# Tuning an antibody Fv against a Bacteroidota putative aspartyl protease

The target was a putative aspartyl protease from Bacteroidota, possibly a single domain of it. The site spanned strands, loops and a short helical stretch, mixing hydrophobic, polar and charged side chains.

Target sequence: MKITLVPIQTLNIENDGFHLMTKGLINGIEASFLIDTGASRTVFDQTVIRKFINDQEFEENEKLSTGLGTNSMPSQVAHIDYITLGELTITDYTAIVIDLTHVHQSYQQLNLPDINCVLGGDILKKYKAVINYKTKSMKLYY

Starting Fv: VH: QVQLVQSGAEVKKPGASVKVSCKASGYSFDYYYMHWVRQAPGQGLEWMGYIVPKPGVIKYNEKFKGKATMTSDTSASTAYMELSSLRSDDTAVYYCARADLGRPYVLLYWGQGTTVTVSS VL: DIVMTQSPSTLSASVGDRVTITCKASQSVSKYLAWYQQKPGKAPKLLISDASSLQSGVPSRFSGSGSGTEFTLTISSLQPDDFATYFCQQYRSRPTTFGQGTKLEIK

The two are predicted to dock like this:
């Protein structure tokens, strides 16, 4: 089992709140990831993802109705060749694309760095993420 | 300056194999898309596939699966393409090309080409 | 696979002429189309991406237009350096595919 340490930055938001951000690569381009342990899935904004896949096939998945429940929210999927977080490389990743306009607008109003991806539980749990506020790092196991 | 320098011309017999190299300089080799494109004599361009060296992501045009094998050596900043079981219709110029930043299929930097001639 | 068909296959023209080369896709490729110039014995050179975006260092006499299934490359006033073969490339769908080429010859 290999280990990688990824630096994290704490972004102060209004009223004593904070968000955690880290950097990596998406398809060879530097990207900023919002670390969100409350999100079950890693997601991209439909406009921002074009920075990384601007000319790829971009299929709409208009229906995500499953046999397990009613989830009619429109979503898109996109193919990402790879994501790099420290020494960890995730290849052939199927990205879920949704409208995150509100997140981007909030960050701009607070003069915070743009984010490219919300890093969620599918990646954080799979790679057994350990967030260390003292060392300002996230450990990933792979 | 981004540069892609390919290995020299090869003359091979049918049934042999050949390995073409593409040495990169002037950019960070490990994480950029390196494509291979062929051009038969007097003909157009045909996309063969790409490799992203360090991640090890490889995609082939289905037409060349089993014919072409793409590899790389990150310590030497060199991409390779091996062609197996050569036939006379594999005679072509083979190019490596690096994609533009953020546009994986827009081929901005090209090697000088490697002529592979297959004759009995 | 998306088939890219260029016309004409060969075009004869004189210095100073306005020339137009057409590229037609077998299905919509939106704006995801590039144009390349290739001279004998040389690698292709990127001229235009995203149908109309001129690559840095390419003379302004080159322009591209179109979307969907029909695209044109225009050279507004042909120069001696422009006699070459031109290829279009769609990159909407994998595999990325090229047109068969248009050879631009001196008249």
């Amino acid at each position: 089992m290999k280990i990688t340490l990824v630096p994290i930055q704490t972004l102060n938001i209004e009223n004593d709140g904070f968000h955690l951000m880290t950097k990596g690569l998406i398809n060879g381009i530097e990207a900023s990831f919002l670390i969100d342990t409350g999100a079950s899935r890693t997601v991209f904004d439909q406009t921002v993802i074009r920075k990384f896949i601007n000319d790829q096939e971009f299929e709409e998945n208009e229906k995500l109705s499953t046999g397990l429940g009613t989830n009619s929210m429109p979503s898109q999927v996109a193919h990402i060749d790879y994501i790099t977080l420290g020494e960890l490389t995730i290849t052939d990743y199927t990205a879920i694309v949704i409208d995150l306009t509100h997140v981007h607008q909030s960050y701009q109003q607070l003069n915070l760095p743009d984010i490219n991806c919300v890093l969620g539980g599918d990646i954080l749990k799979k790679y057994k993420a350990v967030i260390n506020y003292k060392t300002k790092s996230m450990k990933l196991y792979y | 300056q981004v540069q892609l320098v390919q290995s020299g011309a090869e003359v091979k017999k049918p049934g042999a194999s050949v390995k073409v190299s593409c040495k990169a300089s002037g950019y960070s080799f490990d994480y950029y898309y390196m494509h291979w494109v062929r051009q038969a004599p007097g003909q157009g361009l045909e996309w063969m596939g790409y490799i992203v060296p360090k991640p090890g992501v490889i995609k082939y045009n289905e037409k060349f699966k089993g014919k072409a094998t793409m590899t790389s050596d990150t310590s030497a900043s060199t991409a390779y393409m091996e062609l197996s079981s050569l036939r006379s219709d594999d005679t072509a110029v083979y190019y490596c090309a690096r994609a533009d930043l953020g546009r994986p299929y827009v081929l901005l930097y090209w090697g000088q080409g490697t002529t592979v001639t297959v004759s009995s | 696979d998306i088939v890219m068909t260029q016309s004409p296959s060969t075009l004869s023209a004189s210095v100073g002429d306005r020339v137009t080369i057409t590229c037609k896709a077998s299905q919509s490729v939106s704006k995801y189309l590039a144009w390349y110039q290739q001279k004998p014995g040389k690698a292709p050179k990127l001229l235009i991406s995203d149908a109309s975006s001129l690559q840095s260092g390419v003379p302004s006499r080159f322009s591209g237009s179109g979307s969907g299934t029909e695209f044109t490359l225009t050279i507004s006033s042909l120069q001696p350096d422009d006699f070459a073969t031109y290829f279009c490339q769609q990159y909407r769908s994998r595999p990325t595919t090229f047109g068969q080429g248009t050879k631009l010859e001196i008249k």

Binder residues are marked HC (heavy chain) or LC (light chain), and unmarked residues belong to the target. Numbering is sequential along each chain. All structures and binding outcomes were computed, so experiments might disagree. Each trial was compared with the parent sequence, the best design up to that point.

## Trial 1: HC S28T + HC Y33F + HC R103S

This combination was predicted to reduce affinity. It removed a hydroxyl from CDR-H1 and a positive charge from CDR-H3, but neither design could be placed reliably on the target, so contacts offered no explanation.

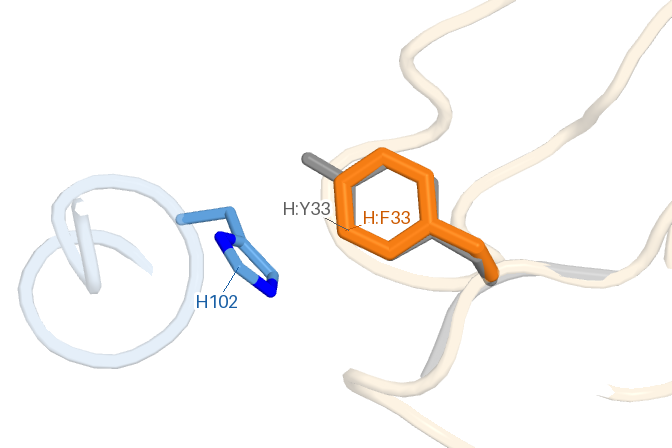
HC Y33F is overlaid near target H102, with the old side chain gray, the new one orange and the target blue. Throughout, dashed lines are the polar contacts of just the one model drawn; the description keeps to bonds found in a majority of the models.

## Trial 2: HC S28T + HC R103K + HC Y105K

The model expected binding to rise sharply, and this variant became the parent sequence. A well-defined complex emerged, with HC K105 in CDR-H3 forming a salt bridge to D55. Neither HC T28 nor HC K103 made consistent contact. Pairing lysine with an acidic loop was a plausible cause, though this trial alone could not separate the mutations.

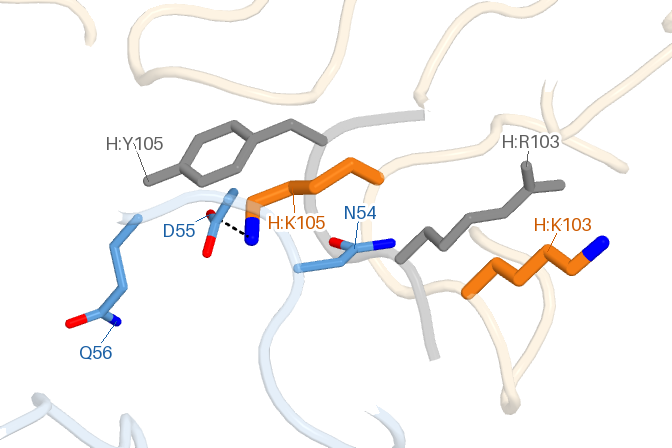
HC Y105K and HC R103K are shown with target N54, D55 and Q56.

## Trial 3: HC Y33T + HC K105Y + LC Y32S

With these mutations, the binder was predicted to grip far more loosely than the parent sequence. HC Y33 had hydrogen-bonded to D81 and rested against D81 and Y82, which threonine was probably too short to do. The lysine partnering D55 also went, while LC Y32 had only grazed N54. No reliable binding mode remained.

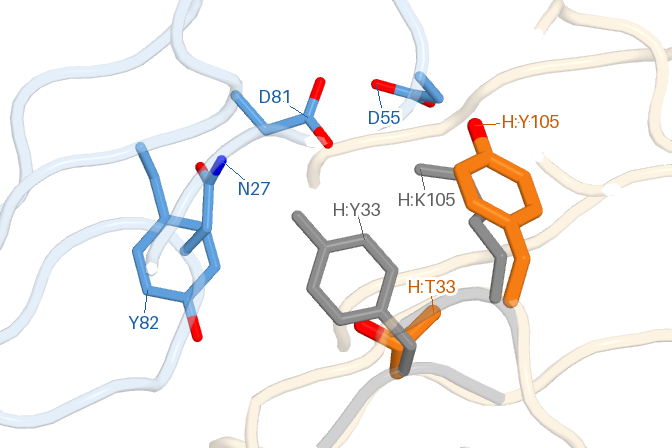
HC Y33T and HC K105Y are overlaid beside target N27, D55, D81 and Y82.

## Trial 4: HC Y31L + HC V57R + LC Y32N

This variant was computed to be strongly affinity-reducing, and its placement became uncertain. HC Y31 in CDR-H1 had lain against L25, Y82 and T84, and HC V57 in CDR-H2 against Y82 and T91. Losing a ring and adding a long, charged side chain may have disrupted packing around Y82, although the LC mutation could also have contributed.

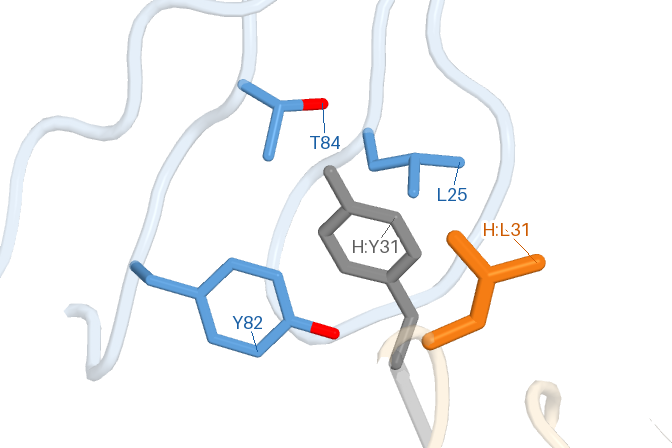
HC Y31L is overlaid beside target L25, Y82 and T84.

## Trial 5: HC V57H + LC Y32N + LC R92K

Binding was expected to fall steeply, and the model found no dependable arrangement. Both LC positions had made only marginal contact. That cast suspicion, without proof, on putting a larger, polar histidine where valine had fitted against Y82 and T91.

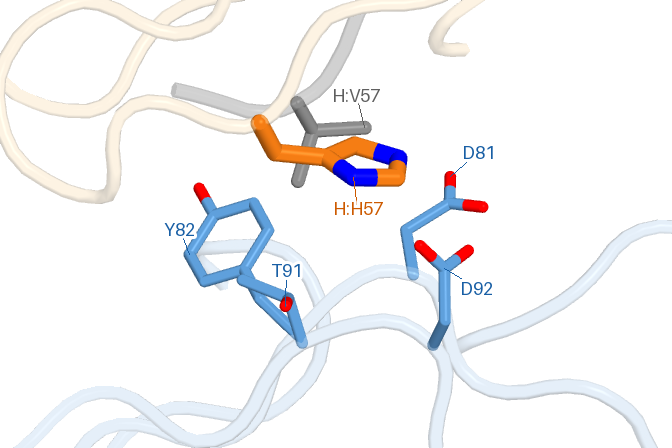
HC V57H is shown with target D81, Y82, T91 and D92.

## Trial 6: HC K105Y

After this reversion, the predicted grip was far looser. The salt bridge to D55 vanished, and tyrosine found no lasting partner. This single mutation isolated the value of HC K105, supporting charge pairing as the reason for the gain in trial 2.

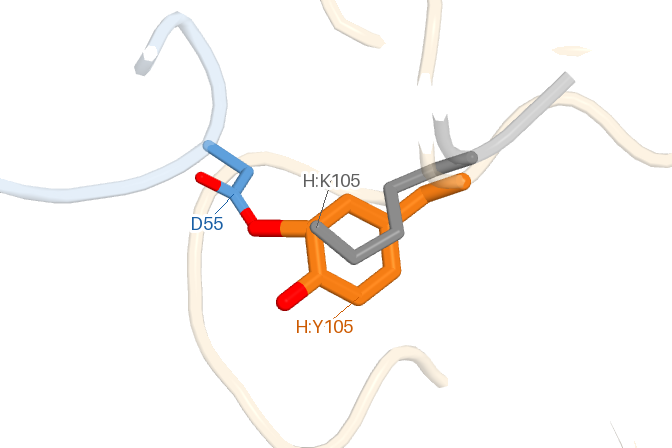
HC K105Y is shown with target D55.

## Trial 7: HC L101K

HC L101K was modelled as affinity-enhancing and entered the parent sequence. The CDR-H3 leucine had sat against G28, whereas lysine only brushed G28 and I29. Elsewhere, HC P104 gained packing with I29 and HC Y31 lost its packing with L25. The loop may have settled more favorably, but the contacts did not clearly explain the gain.

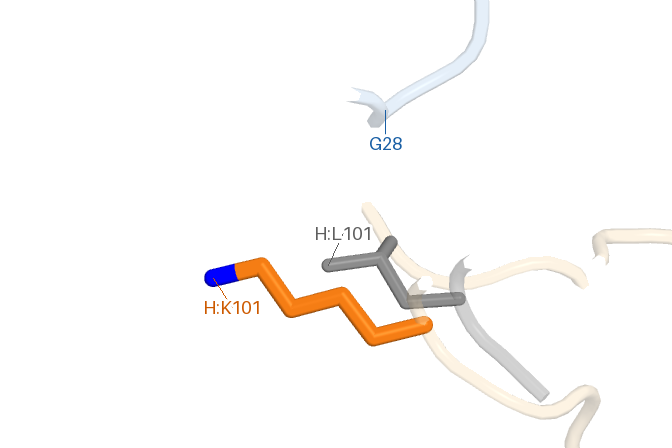
HC L101K is shown with target G28.

## Trial 8: HC Y33R + HC K101R + LC Y32F

The model expected a large fall in binding and could no longer position the Fv reliably. HC Y33 had nestled among N27, D81 and Y82, hydrogen-bonding to D81, while LC Y32 in CDR-L1 had leaned on N54. Arginine might seem suited to D81, but probably could not reproduce the ring's fit. Its effect was not isolated.

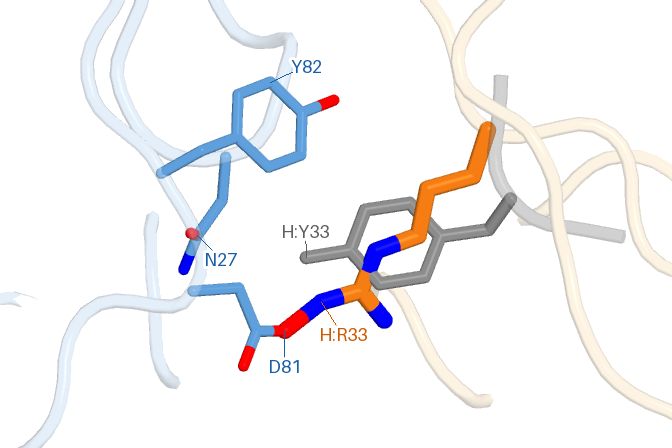
HC Y33R is shown with target N27, D81 and Y82.

## Trial 9: LC Y91R

With LC Y91R, the binder was predicted to hold on about as tightly as the parent sequence, which was retained. The CDR-L3 tyrosine had skimmed N54 and D55, and arginine made a hydrogen bond to N54. The cost of desolvating and ordering a flexible, charged side chain may have cancelled that benefit.

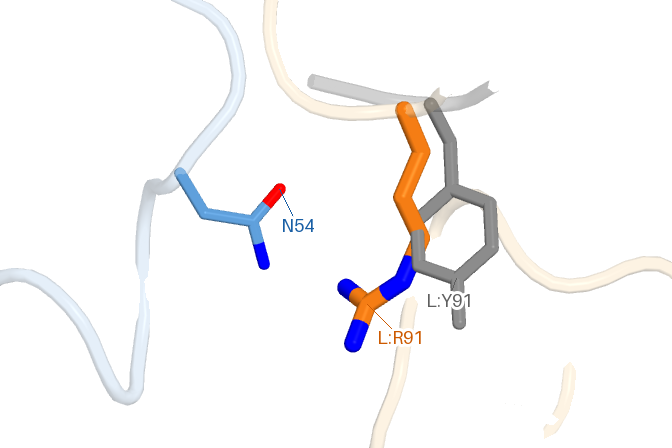
LC Y91R is shown with target N54.

## Trial 10: HC Y33F + HC G56N + LC Y91R

This set lowered the computed affinity, and the Fv bound in a different orientation. HC F33, lacking the hydroxyl that had bonded to D81, lay against R50 and D55 instead. LC R91 formed a salt bridge with E57, while HC position 56 remained without stable contact. The hydroxyl may have helped anchor the earlier orientation.

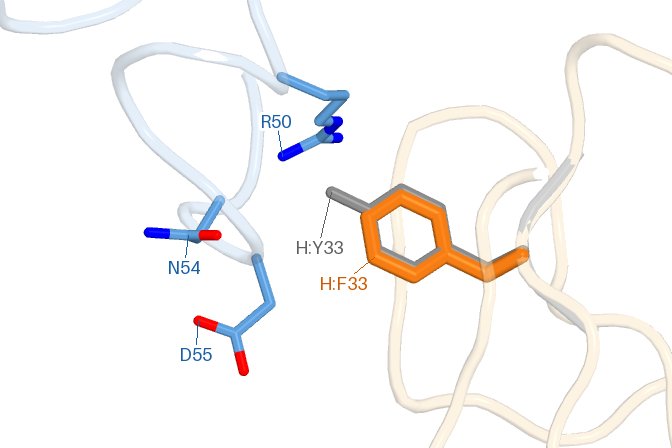
HC Y33F is overlaid beside target R50, N54 and D55.

## Trial 11: HC P104G + LC Y91T + LC R92K

Binding was expected to drop sharply, and the binder shifted. HC G104 exchanged proline's packing against I29 for a backbone hydrogen bond to D55. LC R92, despite lying near the positive R50, had salt-bridged E57 and bonded to the N54 backbone; LC K92, like LC T91, merely grazed D55. New contacts elsewhere did not compensate, perhaps partly because glycine loosened CDR-H3.

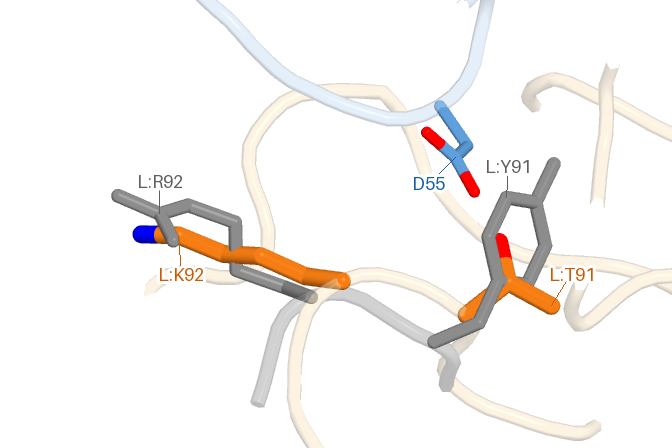
LC R92K and LC Y91T are overlaid beside target D55.

## Trial 12: HC Y33L + LC Y32Q + LC R92Y

These mutations left the modelled grip far weaker, with no trustworthy placement. Leucine could not supply the hydrogen bond to D81, glutamine removed the ring beside N54, and tyrosine could not form a salt bridge with E57. Any of these losses might have mattered.

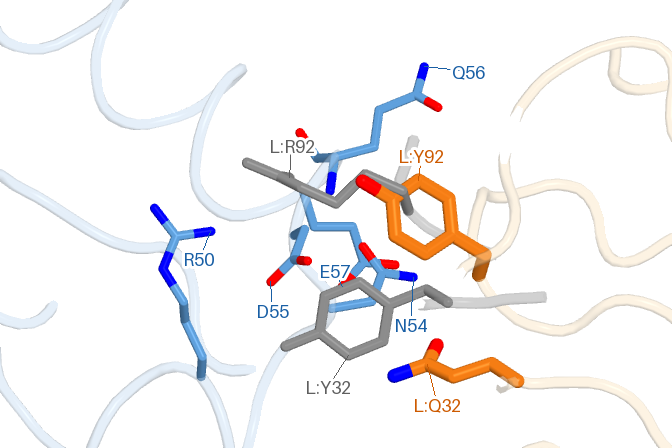
LC R92Y and LC Y32Q are shown with target R50, N54, D55, Q56 and E57.

## Trial 13: HC K105Y

Repeated with HC K101 present, this reversion was predicted to reduce affinity. Tyrosine now touched and hydrogen-bonded to N54, but the lysine's bridge to D55 was gone. LC R92 switched from E57 to D55, and LC R94 did the reverse. The new contacts may explain why the loss was smaller than in trial 6.

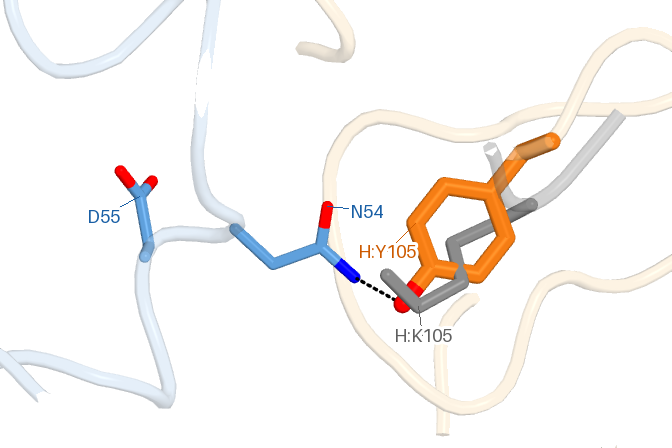
HC K105Y is shown with target N54 and D55.

## Trial 14: HC Y33R + LC Y32F + LC S93Y

The model expected binding to fall greatly, and no convincing complex formed. LC S93 had only skirted D55, and tyrosine added bulk there. The other mutations recurred from trial 8, suggesting that altering the tyrosine beside D81, the one beside N54, or both was costly.

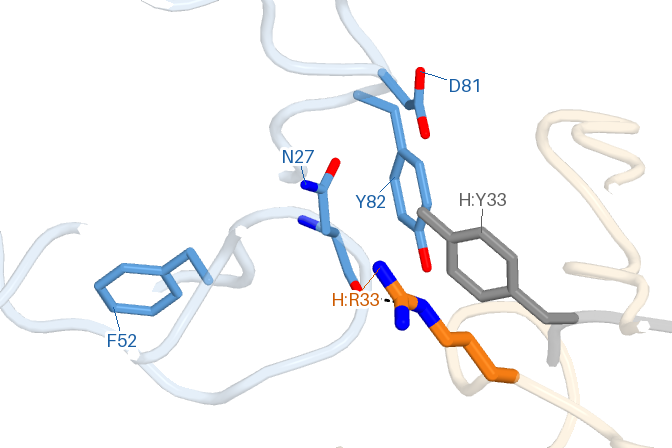
HC Y33R is shown with target N27, F52, D81 and Y82.

## Trial 15: HC A99G + HC G102Y + LC Y91R

Once these mutations were made, the predicted grip tightened, and they were kept. HC Y102 packed against I29, which glycine had scarcely reached, and made a backbone hydrogen bond to N54. LC R91 bonded to the side chain and backbone of N54 and rested on D55. HC position 99 had no consistent contact before or after.

Elsewhere, HC K105 gained a salt bridge to D81 and LC S30 a hydrogen bond to E57, while some packing around D81 and Y82 was lost. Because LC Y91R alone had been neutral, the gain probably required at least one HC mutation.

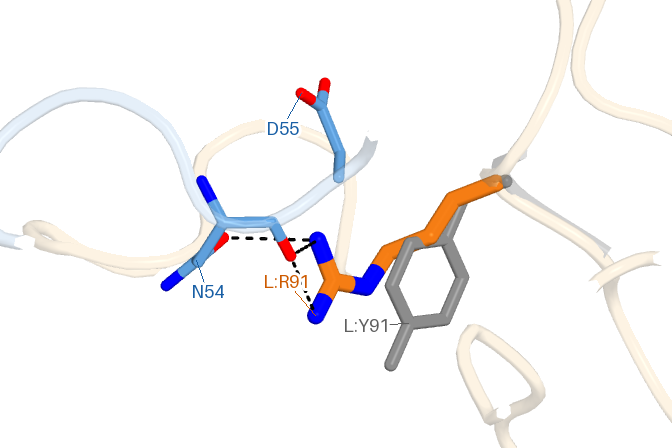
LC Y91R is overlaid beside target N54 and D55.

## The resulting design

The best design came from trial 15 and was predicted to bind far better than the start, through a confidently modelled interface. It carried HC S28T + HC A99G + HC L101K + HC G102Y + HC R103K + HC Y105K + LC Y91R.

Final Fv: VH: QVQLVQSGAEVKKPGASVKVSCKASGYTFDYYYMHWVRQAPGQGLEWMGYIVPKPGVIKYNEKFKGKATMTSDTSASTAYMELSSLRSDDTAVYYCARGDKYKPKVLLYWGQGTTVTVSS VL: DIVMTQSPSTLSASVGDRVTITCKASQSVSKYLAWYQQKPGKAPKLLISDASSLQSGVPSRFSGSGSGTEFTLTISSLQPDDFATYFCQQRRSRPTTFGQGTKLEIK

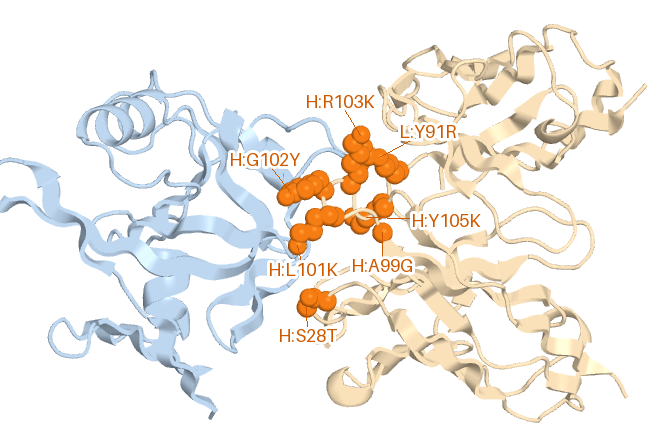
The whole complex shows the target in pale blue, the binder in pale orange and the mutated side chains as orange spheres.

## What this target wants from a binder

The predictions favored positive side chains facing the target's aspartates. The firmest evidence was for HC K105, which bridged D55 and D81. LC R94 also paired with D81, and HC K59 with D92, though neither was varied. Lysine was preferred to leucine at HC position 101, where it ultimately bonded to the G28 backbone.

They also favored aromatic and compact hydrophobic packing: HC Y31 on L25, HC Y102 on I29, and HC V52, HC P55 and HC V57 around Y82. HC Y33 combined ring packing with hydrogen bonds to N27 and D81. Along the N54–E57 loop, the favored design offered polar side chains at LC S30, LC Y32, LC R91 and LC R92.

The predictions argued against restoring tyrosine at HC position 105. Replacing HC Y31, HC Y33, HC V57, HC P104, LC Y32 or LC R92 also fared poorly, although always alongside other mutations. A new hydrogen bond was not by itself enough to improve predicted binding.